# Mutational analysis of a nanobody against an FKBP-type isomerase

A phenylalanine on a strand of the target, with aliphatic and aromatic residues nearby, marks the site examined here. The target is an FKBP-type peptidyl-prolyl cis-trans isomerase from Ellagibacter, possibly a single domain of it, and the binder is a nanobody (VHH). All structures and binding effects are computed, and none is measured experimentally.

Target sequence: MLERGQKVAINYAGWLEDGTEFVNTWLVPDSATITIGASGLLPAFEEQLLPMENGTRRTFSIPCEKAYGAYDPAGVISVAADTFPHASELPIGQYIEFSIPGGKARAKVLAIEDGQVLFDTNHELAGHNLSFEVELVDDGTTTALEAEGSSTGCGCNRLRESLGKCDCDHGHAHH

Starting binder: EVQLVESGGGVVQPGGSLRLSCVASRILFFPNERAWYRQTPGNQRDWLATISPLGSAFYADSVKGRFTVSRDNAKNTVYLQMNSLRPEDTALYYCRDLENDYWGQGTLVTVSS

Here is the predicted structure of the unmutated complex.
């Protein structure tokens, strides 16, 4: 069982329900080093690490309530289009930043209709359950993490291996 | 808790290119929204580009077509590729974490012959 304060090396990849991959540490040479309880990971993600054994992989899902939050329909707001110069040019589907009393706000432009601009103030990942694959590369109990070195020369997870999508740079420095 | 470090600034001739990097130096393994700004002496910071957690990007008109923002979530890094640089692009370039409202220290870009 991993303990609070323990330094470990992991690799992980994460996906949305539609298969969109939003992170994959296997694509880079070094594994991620974290300190249990002190690295700012989602608590639900960290809980999945605690029972892992060295060198094992685990696949799990985190419900949106324990990730970036449930999607909040009240976070969709309507603003009069005449509040914005050139409102018809606002980039539908993209985030903009605008000034408000006391600071700045960011929202995604959903639509421009009937003299109104609809904005979505939710986080882009709100309402999404997150699926992960994680590998505990080194639990820190047998060797120093810097001496652990890479166990492979390729940043690839199990799914990408099965799909033949691993890309290893065998032509180092273009020689 | 996210600390940002910009790099890649330097001196370049007009028409040249530079690639700026912004690394989040504290661990945040999940992507967050980032933006690039620039500032000349005596002026406020000007927004240049924003990139969403999933890589959707948008740009200020002044740089559209010349600048490209991208990200590598495995490295907690965002990039600003700057092409066709002009003397008026000379500025201090900043990275910003929009979720936590943190700024980097800035990296200087000088475009001169």
């Amino acid at each position: 069982m991993l303990e609070r304060g323990q330094k470990v090396a992991i690799n992980y990849a994460g996906w949305l329900e539609d298969g969109t991959e939003f992170v994959n540490t296997w694509l880079v040479p070094d594994s991620a080093t974290i300190t249990i309880g002190a690295s700012g990971l989602l608590p639900a993600f960290e809980e999945q690490l605690l029972p892992m054994e060295n060198g094992t992989r685990r696949t799990f899902s985190i419900p949106c309530e324990k990730a970036y939050g449930a999607y909040d329909p009240a976070g969709v707001i309507s603003v009069a289009a005449d509040t914005f110069p050139h409102a018809s040019e606002l980039p539908i589907g993209q985030y903009i930043e605008f000034s408000i009393p006391g600071g700045k706000a960011r929202a995604k432009v959903l639509a421009i209709e009937d003299g109104q601009v609809l904005f979505d103030t939710n986080h882009e990942l709100a309402g999404h359950n997150l699926s992960f694959e994680v590998e505990l590369v080194d639990d820190g109990t047998t060797t120093a993490l810097e001496a652990e070195g890479s166990s492979t020369g390729c940043g690839c997870n199990r799914l990408r291996e099965s799909l033949g999508k691993c890309d290893c740079d065998h032509g180092h420095a273009h020689h | 808790e996210v600390q940002l470090v910009e790099s890649g600034g330097g001196v370049v001739q007009p028409g040249g290119s530079l690639r700026l990097s912004c690394v989040a130096s504290r661990i945040l393994f999940f992507p967050n929204e980032r933006a690039w700004y620039r500032q000349t002496p005596g002026n406020q910071r000007d927004w240049l580009a924003t990139i969403s957690p999933l890589g959707s990007a948008f740009y200020a008109d002044s740089v559209k077509g010349r600048f490209t923002v991208s990200r590598d979530n495995a490295k907690n890094t965002v990039y600003l590729q700057m092409n066709s640089l002009r003397p008026e692009d000379t500025a201090l370039y900043y990275c910003r974490d929009l979720e936590n409202d943190y700024w980097g220290q800035g990296t200087l870009v000088t475009v001169s012959s």

Numbering is sequential along each chain and follows no antibody scheme. The phenylalanine is target F22, which binder F30, P31 and L54 initially contact. Each candidate is built on and compared with the template, the best design up to that point.

(1) The predicted verdict on E99Y is that binding worsens. Binder E99, in CDR3, lies against target H123 and hydrogen-bonds to it. The variant cannot be placed reliably, so its contacts are unknown, but a bulky ring may be a poor substitute for the carboxylate.

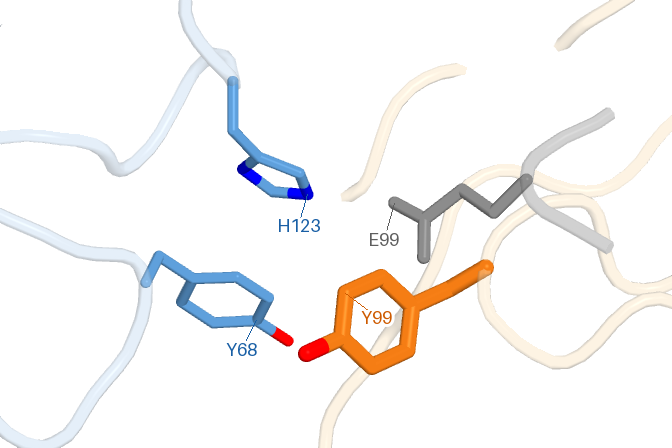
E99Y is shown near target Y68 and H123, with the old side chain gray, the new one orange and target residues blue. These views use one predicted model apiece and draw its polar contacts as dashes; a bond that most other predictions lack is treated as absent in the text.

(2) In the modelled complex, the L54M variant binds less favorably than the template. Binder L54, in CDR2, contacts target F22, E124 and L125, and its backbone hydrogen-bonds to E124. The variant's placement is uncertain. Methionine is also hydrophobic, so leucine's branched shape may matter.

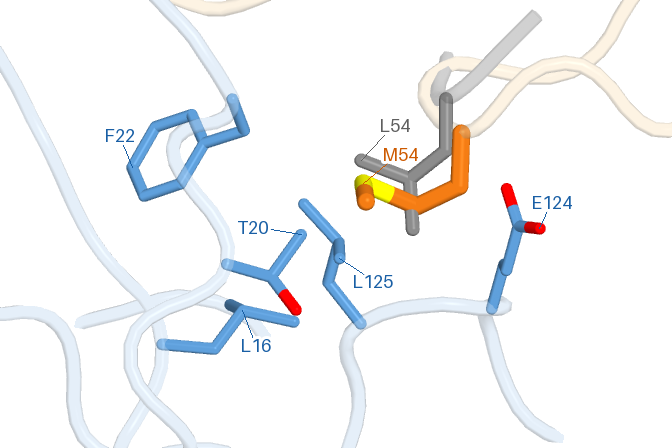
L54M is shown with target F22, E124 and L125.

(3) Carrying I27D and F58W, the candidate is predicted to be a stronger binder, and it becomes the template. In CDR1, I27 only grazes the target, and D27 likewise brushes target S39 and G40. In CDR2, F58 rests on target Q94, Y95 and I96, whereas W58 keeps to Y95 and hydrogen-bonds to its backbone, as an indole can and a phenyl ring cannot. This bond may help, but neither mutation is tested alone.

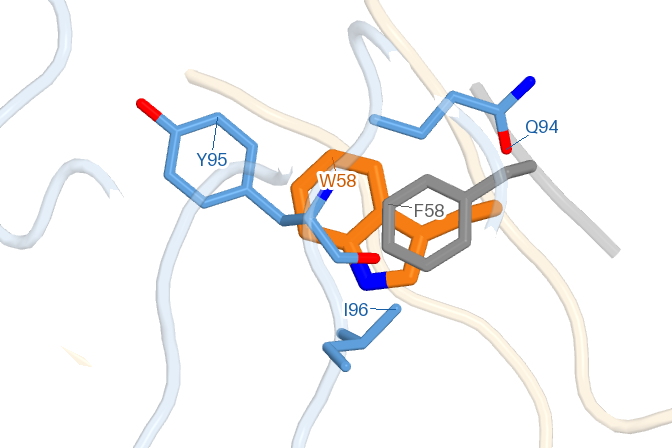
F58W is shown with target Q94, Y95 and I96.

(4) With P31M, computed binding stays about where it was, and the template is unchanged. Binder P31, in CDR1, contacts target F22 and now has a backbone hydrogen bond to target Y68. Methionine keeps both and also lies against Y68, but binder E99 loses its hold on target H123. These changes may offset each other.

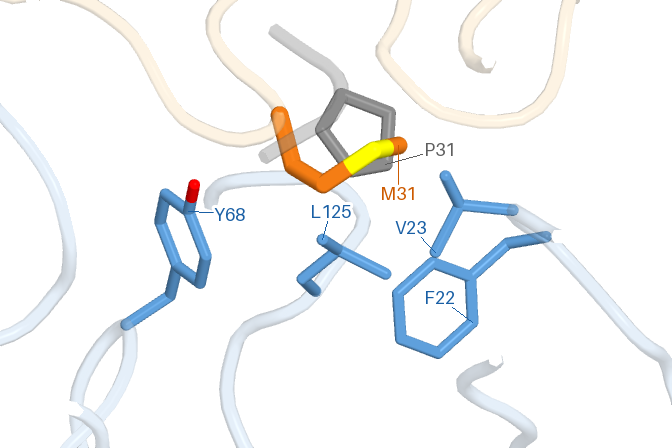
P31M is shown with target F22, V23, Y68 and L125.

(5) For P31L, predicted affinity is higher, and the mutation is carried forward. Leucine preserves the contact with target F22 and the bond to Y68, and extends to L125. Binder F30 loses target F132, and the hydrogen bonds from binder W58 to Y95 and E99 to H123 disappear. A good nonpolar fit at position 31 may outweigh these losses.

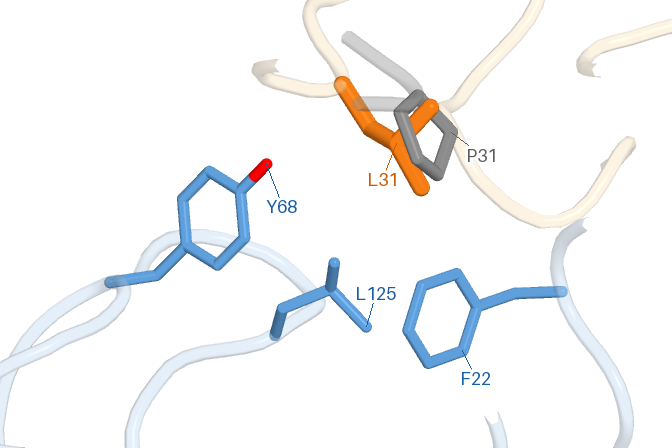
P31L is shown with target F22, Y68 and L125.

(6) The pair D27W and E33M seems, in the model, to hurt binding greatly. In the template, binder D27 contacts target S39, and binder E33, in CDR1, forms a salt bridge with target R106. The variant sits differently, with W27 skimming target Q94 and M33 against V23 and N24. Losing the salt bridge is a plausible cause, although the two mutations cannot be separated.

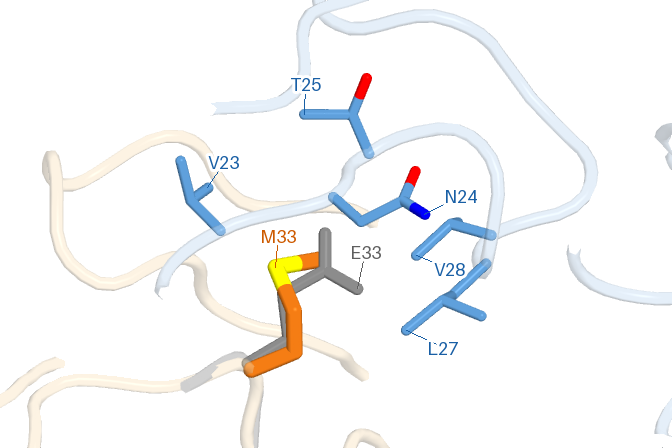
E33M is shown with target V23, N24 and T25, the old binder overlaid on the new pose.

(7) The computed verdict on E33Q is that binding worsens sharply. Glutamine retains glutamate's size but lacks the charge that pairs with target R106, and no dependable binding mode emerges. So conservative a change suggests that the charge itself is needed.

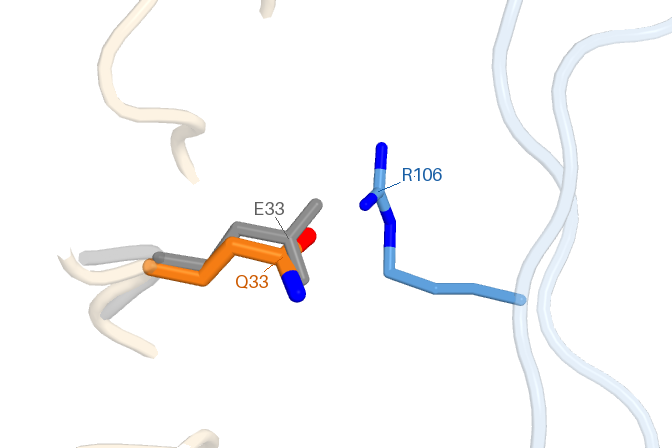
E33Q is shown with target R106, the variant overlaid on the earlier pose.

(8) In the modelled complex, P53R binds far less favorably than the template. Binder P53, in CDR2, sits against target E124. Arginine might in principle pair with that acid, yet the variant finds no well-defined position. Proline's compact ring may serve to shape the loop.

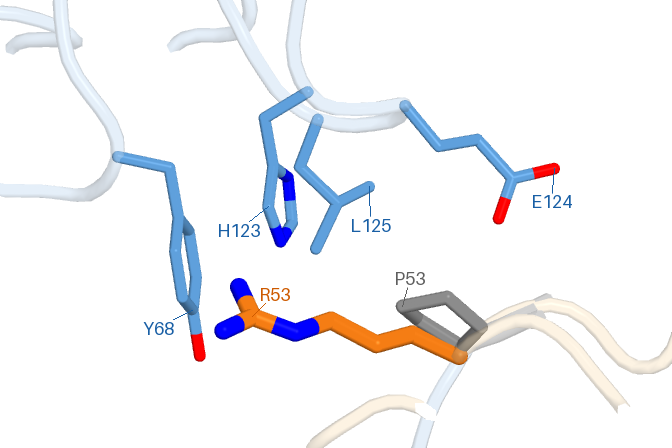
P53R is shown with target H123, E124 and L125, the variant overlaid on the earlier pose.

(9) Carrying L31R, the candidate is predicted to be a much weaker binder. Leucine lies against target F22 and L125, whereas the arginine variant cannot be positioned with confidence. These hydrophobic neighbours probably offer little compensation for stripping water from a charge.

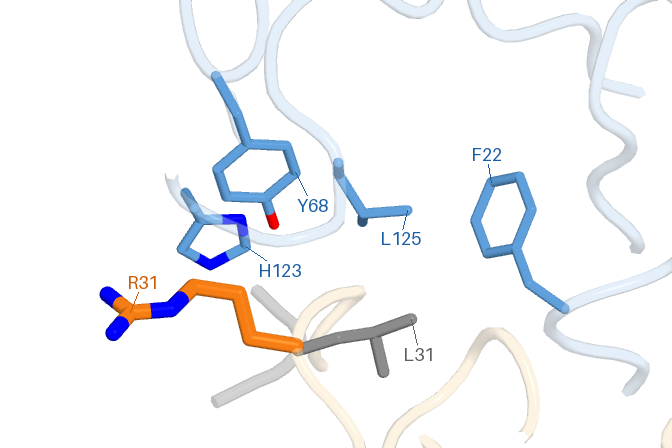
L31R is shown with target F22, Y68, H123 and L125.

(10) With P53N, predicted binding gets much worse. The template's proline contacts target E124, but the variant's arrangement is unresolved. Since a small neutral residue fares as badly as a long charged one, loss of proline's backbone constraint is a reasonable explanation for both.

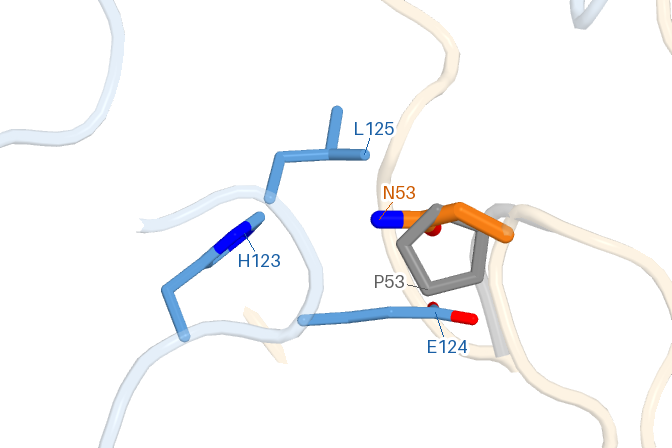
P53N is shown with target H123, E124 and L125.

(11) For L31I, computed affinity is roughly steady, and leucine stays in the template. Isoleucine keeps the contact with target F22 but gives up L125 and the backbone bond to Y68. The contacts do not explain why this costs so little, though nonpolar coverage of F22 may be what counts most.

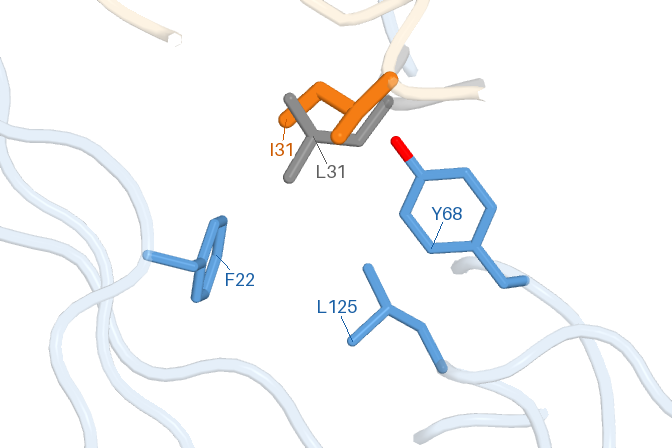
L31I is shown with target F22, Y68 and L125.

(12) L54Y appears, by prediction, to hurt binding severely. In this template, binder L54 contacts target E124 and L125 and retains its backbone bond to E124. The tyrosine variant has no reliable placement, perhaps because its ring is too large for the space.

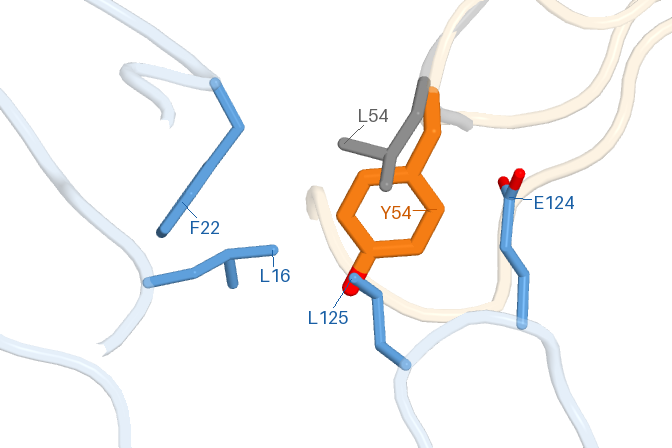
L54Y is shown with target F22, E124 and L125, the variant overlaid on the earlier pose.

(13) The predicted verdict on L54S is that binding worsens greatly. Serine could still offer a backbone bond to target E124, but has little surface to cover L125, and the complex is poorly defined. Together with methionine and tyrosine, it suggests that both shape and hydrophobicity matter here.

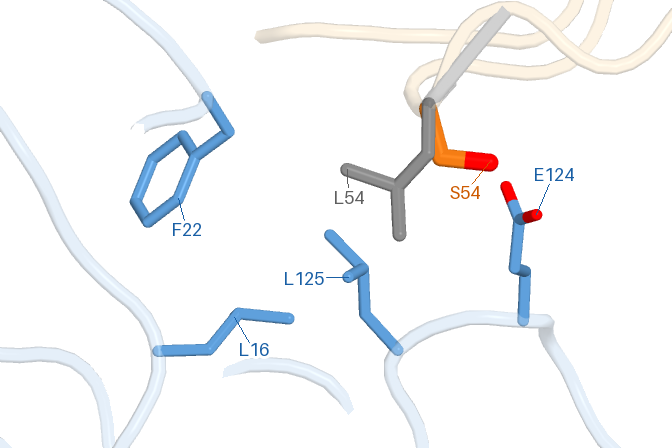
L54S is shown with target F22, E124 and L125, the variant overlaid on the earlier pose.

(14) In the modelled complex, L31N binds far less favorably than the template. Asparagine is close to leucine in size, but would bring a polar amide toward target F22 and L125. No firm binding mode is found, and polarity is a likelier cause than bulk.

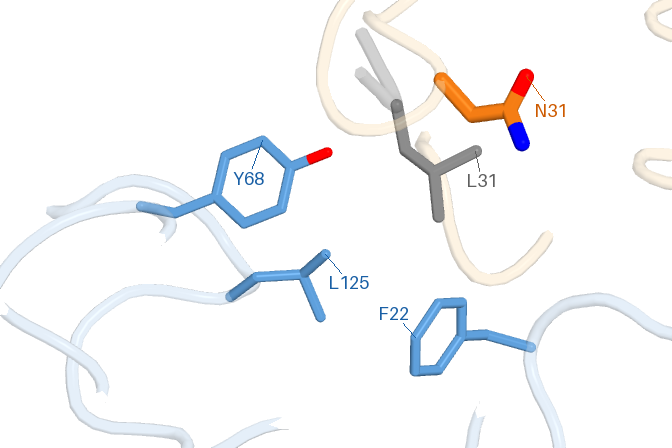
L31N is shown with target F22, Y68 and L125, the variant overlaid on the earlier pose.

(15) Carrying F29W and L54G, the candidate is expected to be a much weaker binder. Binder F29, in CDR1, occupies a hydrophobic pocket formed by target Y12, L41, L42, F45 and F132. Tryptophan may crowd it, while glycine removes the side chain that meets target E124 and L125. The variant's position is uncertain, and either mutation could be responsible.

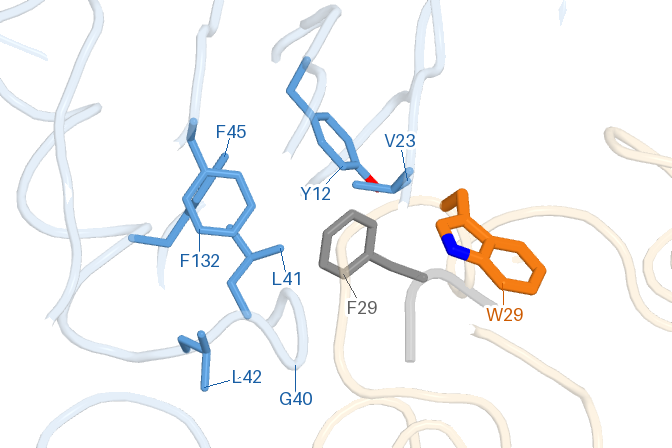
F29W is shown with target Y12, L41, L42, F45 and F132.

(16) With L31H, computed binding gets much worse. A polar ring replaces the leucine beside target F22 and L125, and the new contacts cannot be established. As with arginine and asparagine, the result points to a preference for nonpolar residues.

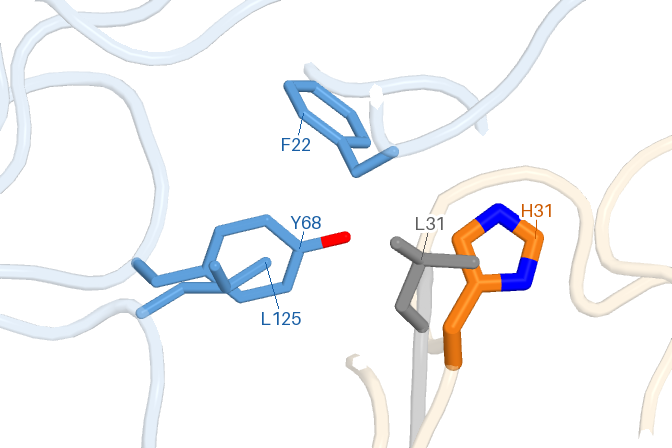
L31H is shown with target F22, Y68 and L125.

(17) For F29E, predicted affinity is far lower. The phenyl ring among target Y12, L41, L42, F45 and F132 gives way to a carboxylate, and the model settles on no trustworthy complex. Burying a charge in this oily pocket is probably costly.

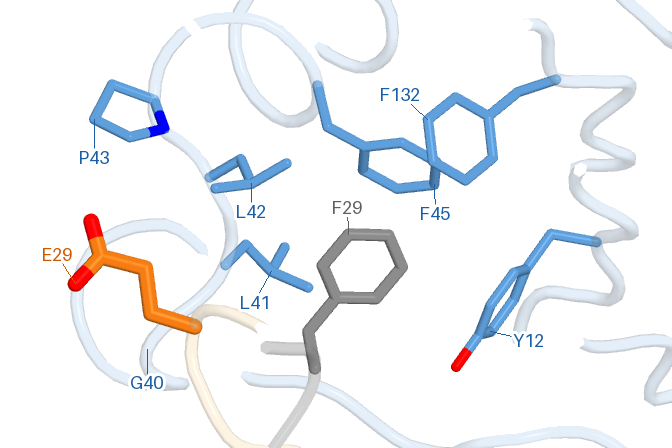
F29E is shown with target Y12, L41, L42, F45 and F132, the variant overlaid on the earlier pose.

(18) F30I seems, in the model, to help binding greatly, and it is retained. Binder F30, in CDR1, by now only brushes target G40 and Y68, whereas isoleucine rests against F22 and V23. Binder D27 gains a contact with target A38 and a backbone-to-backbone hydrogen bond with L41. Binder F29 loses its contact with L41 but forms a similar bond with G40. The smaller, branched residue may let the whole loop seat more closely.

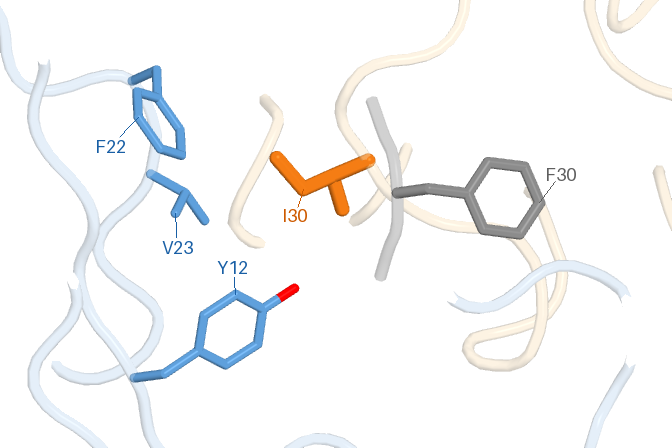
F30I is shown with target Y12, F22 and V23, the old binder overlaid on the new pose.

The best design overall carries I27D, F30I, P31L and F58W. It is predicted to bind far better than the starting binder, with a confidently modelled interface.

Final binder: EVQLVESGGGVVQPGGSLRLSCVASRDLFILNERAWYRQTPGNQRDWLATISPLGSAWYADSVKGRFTVSRDNAKNTVYLQMNSLRPEDTALYYCRDLENDYWGQGTLVTVSS

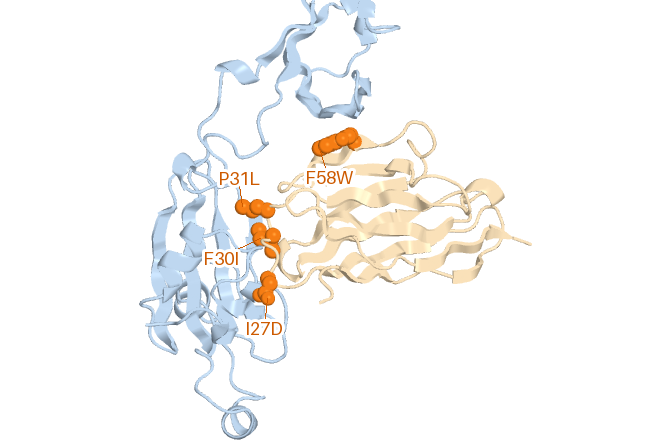
The final complex is shown with the target pale blue, the binder pale orange and the side chains that differ from the start as orange spheres.

The predictions favor a hydrophobic stretch in binder CDR1: phenylalanine at 29 against target L42, F45 and F132, isoleucine at 30 against F22 and V23, and leucine or isoleucine at 31 against F22. They also favor a negative charge at binder 33 to pair with target R106. In CDR2, proline at 53 and leucine at 54 suit target E124 and L125, and in CDR3, glutamate at 99 is preferred to tyrosine beside target H123. Binder D27 hydrogen-bonds to target T35 and L41, and binder W58 lies against Y95 and R106, although their separate contributions are unknown. The changes predicted to be harmful, and so to be avoided, are an acid at 29, polar or charged residues at 31, neutralizing 33, and the replacements tried at 53 and 54, including even the conservative methionine at 54.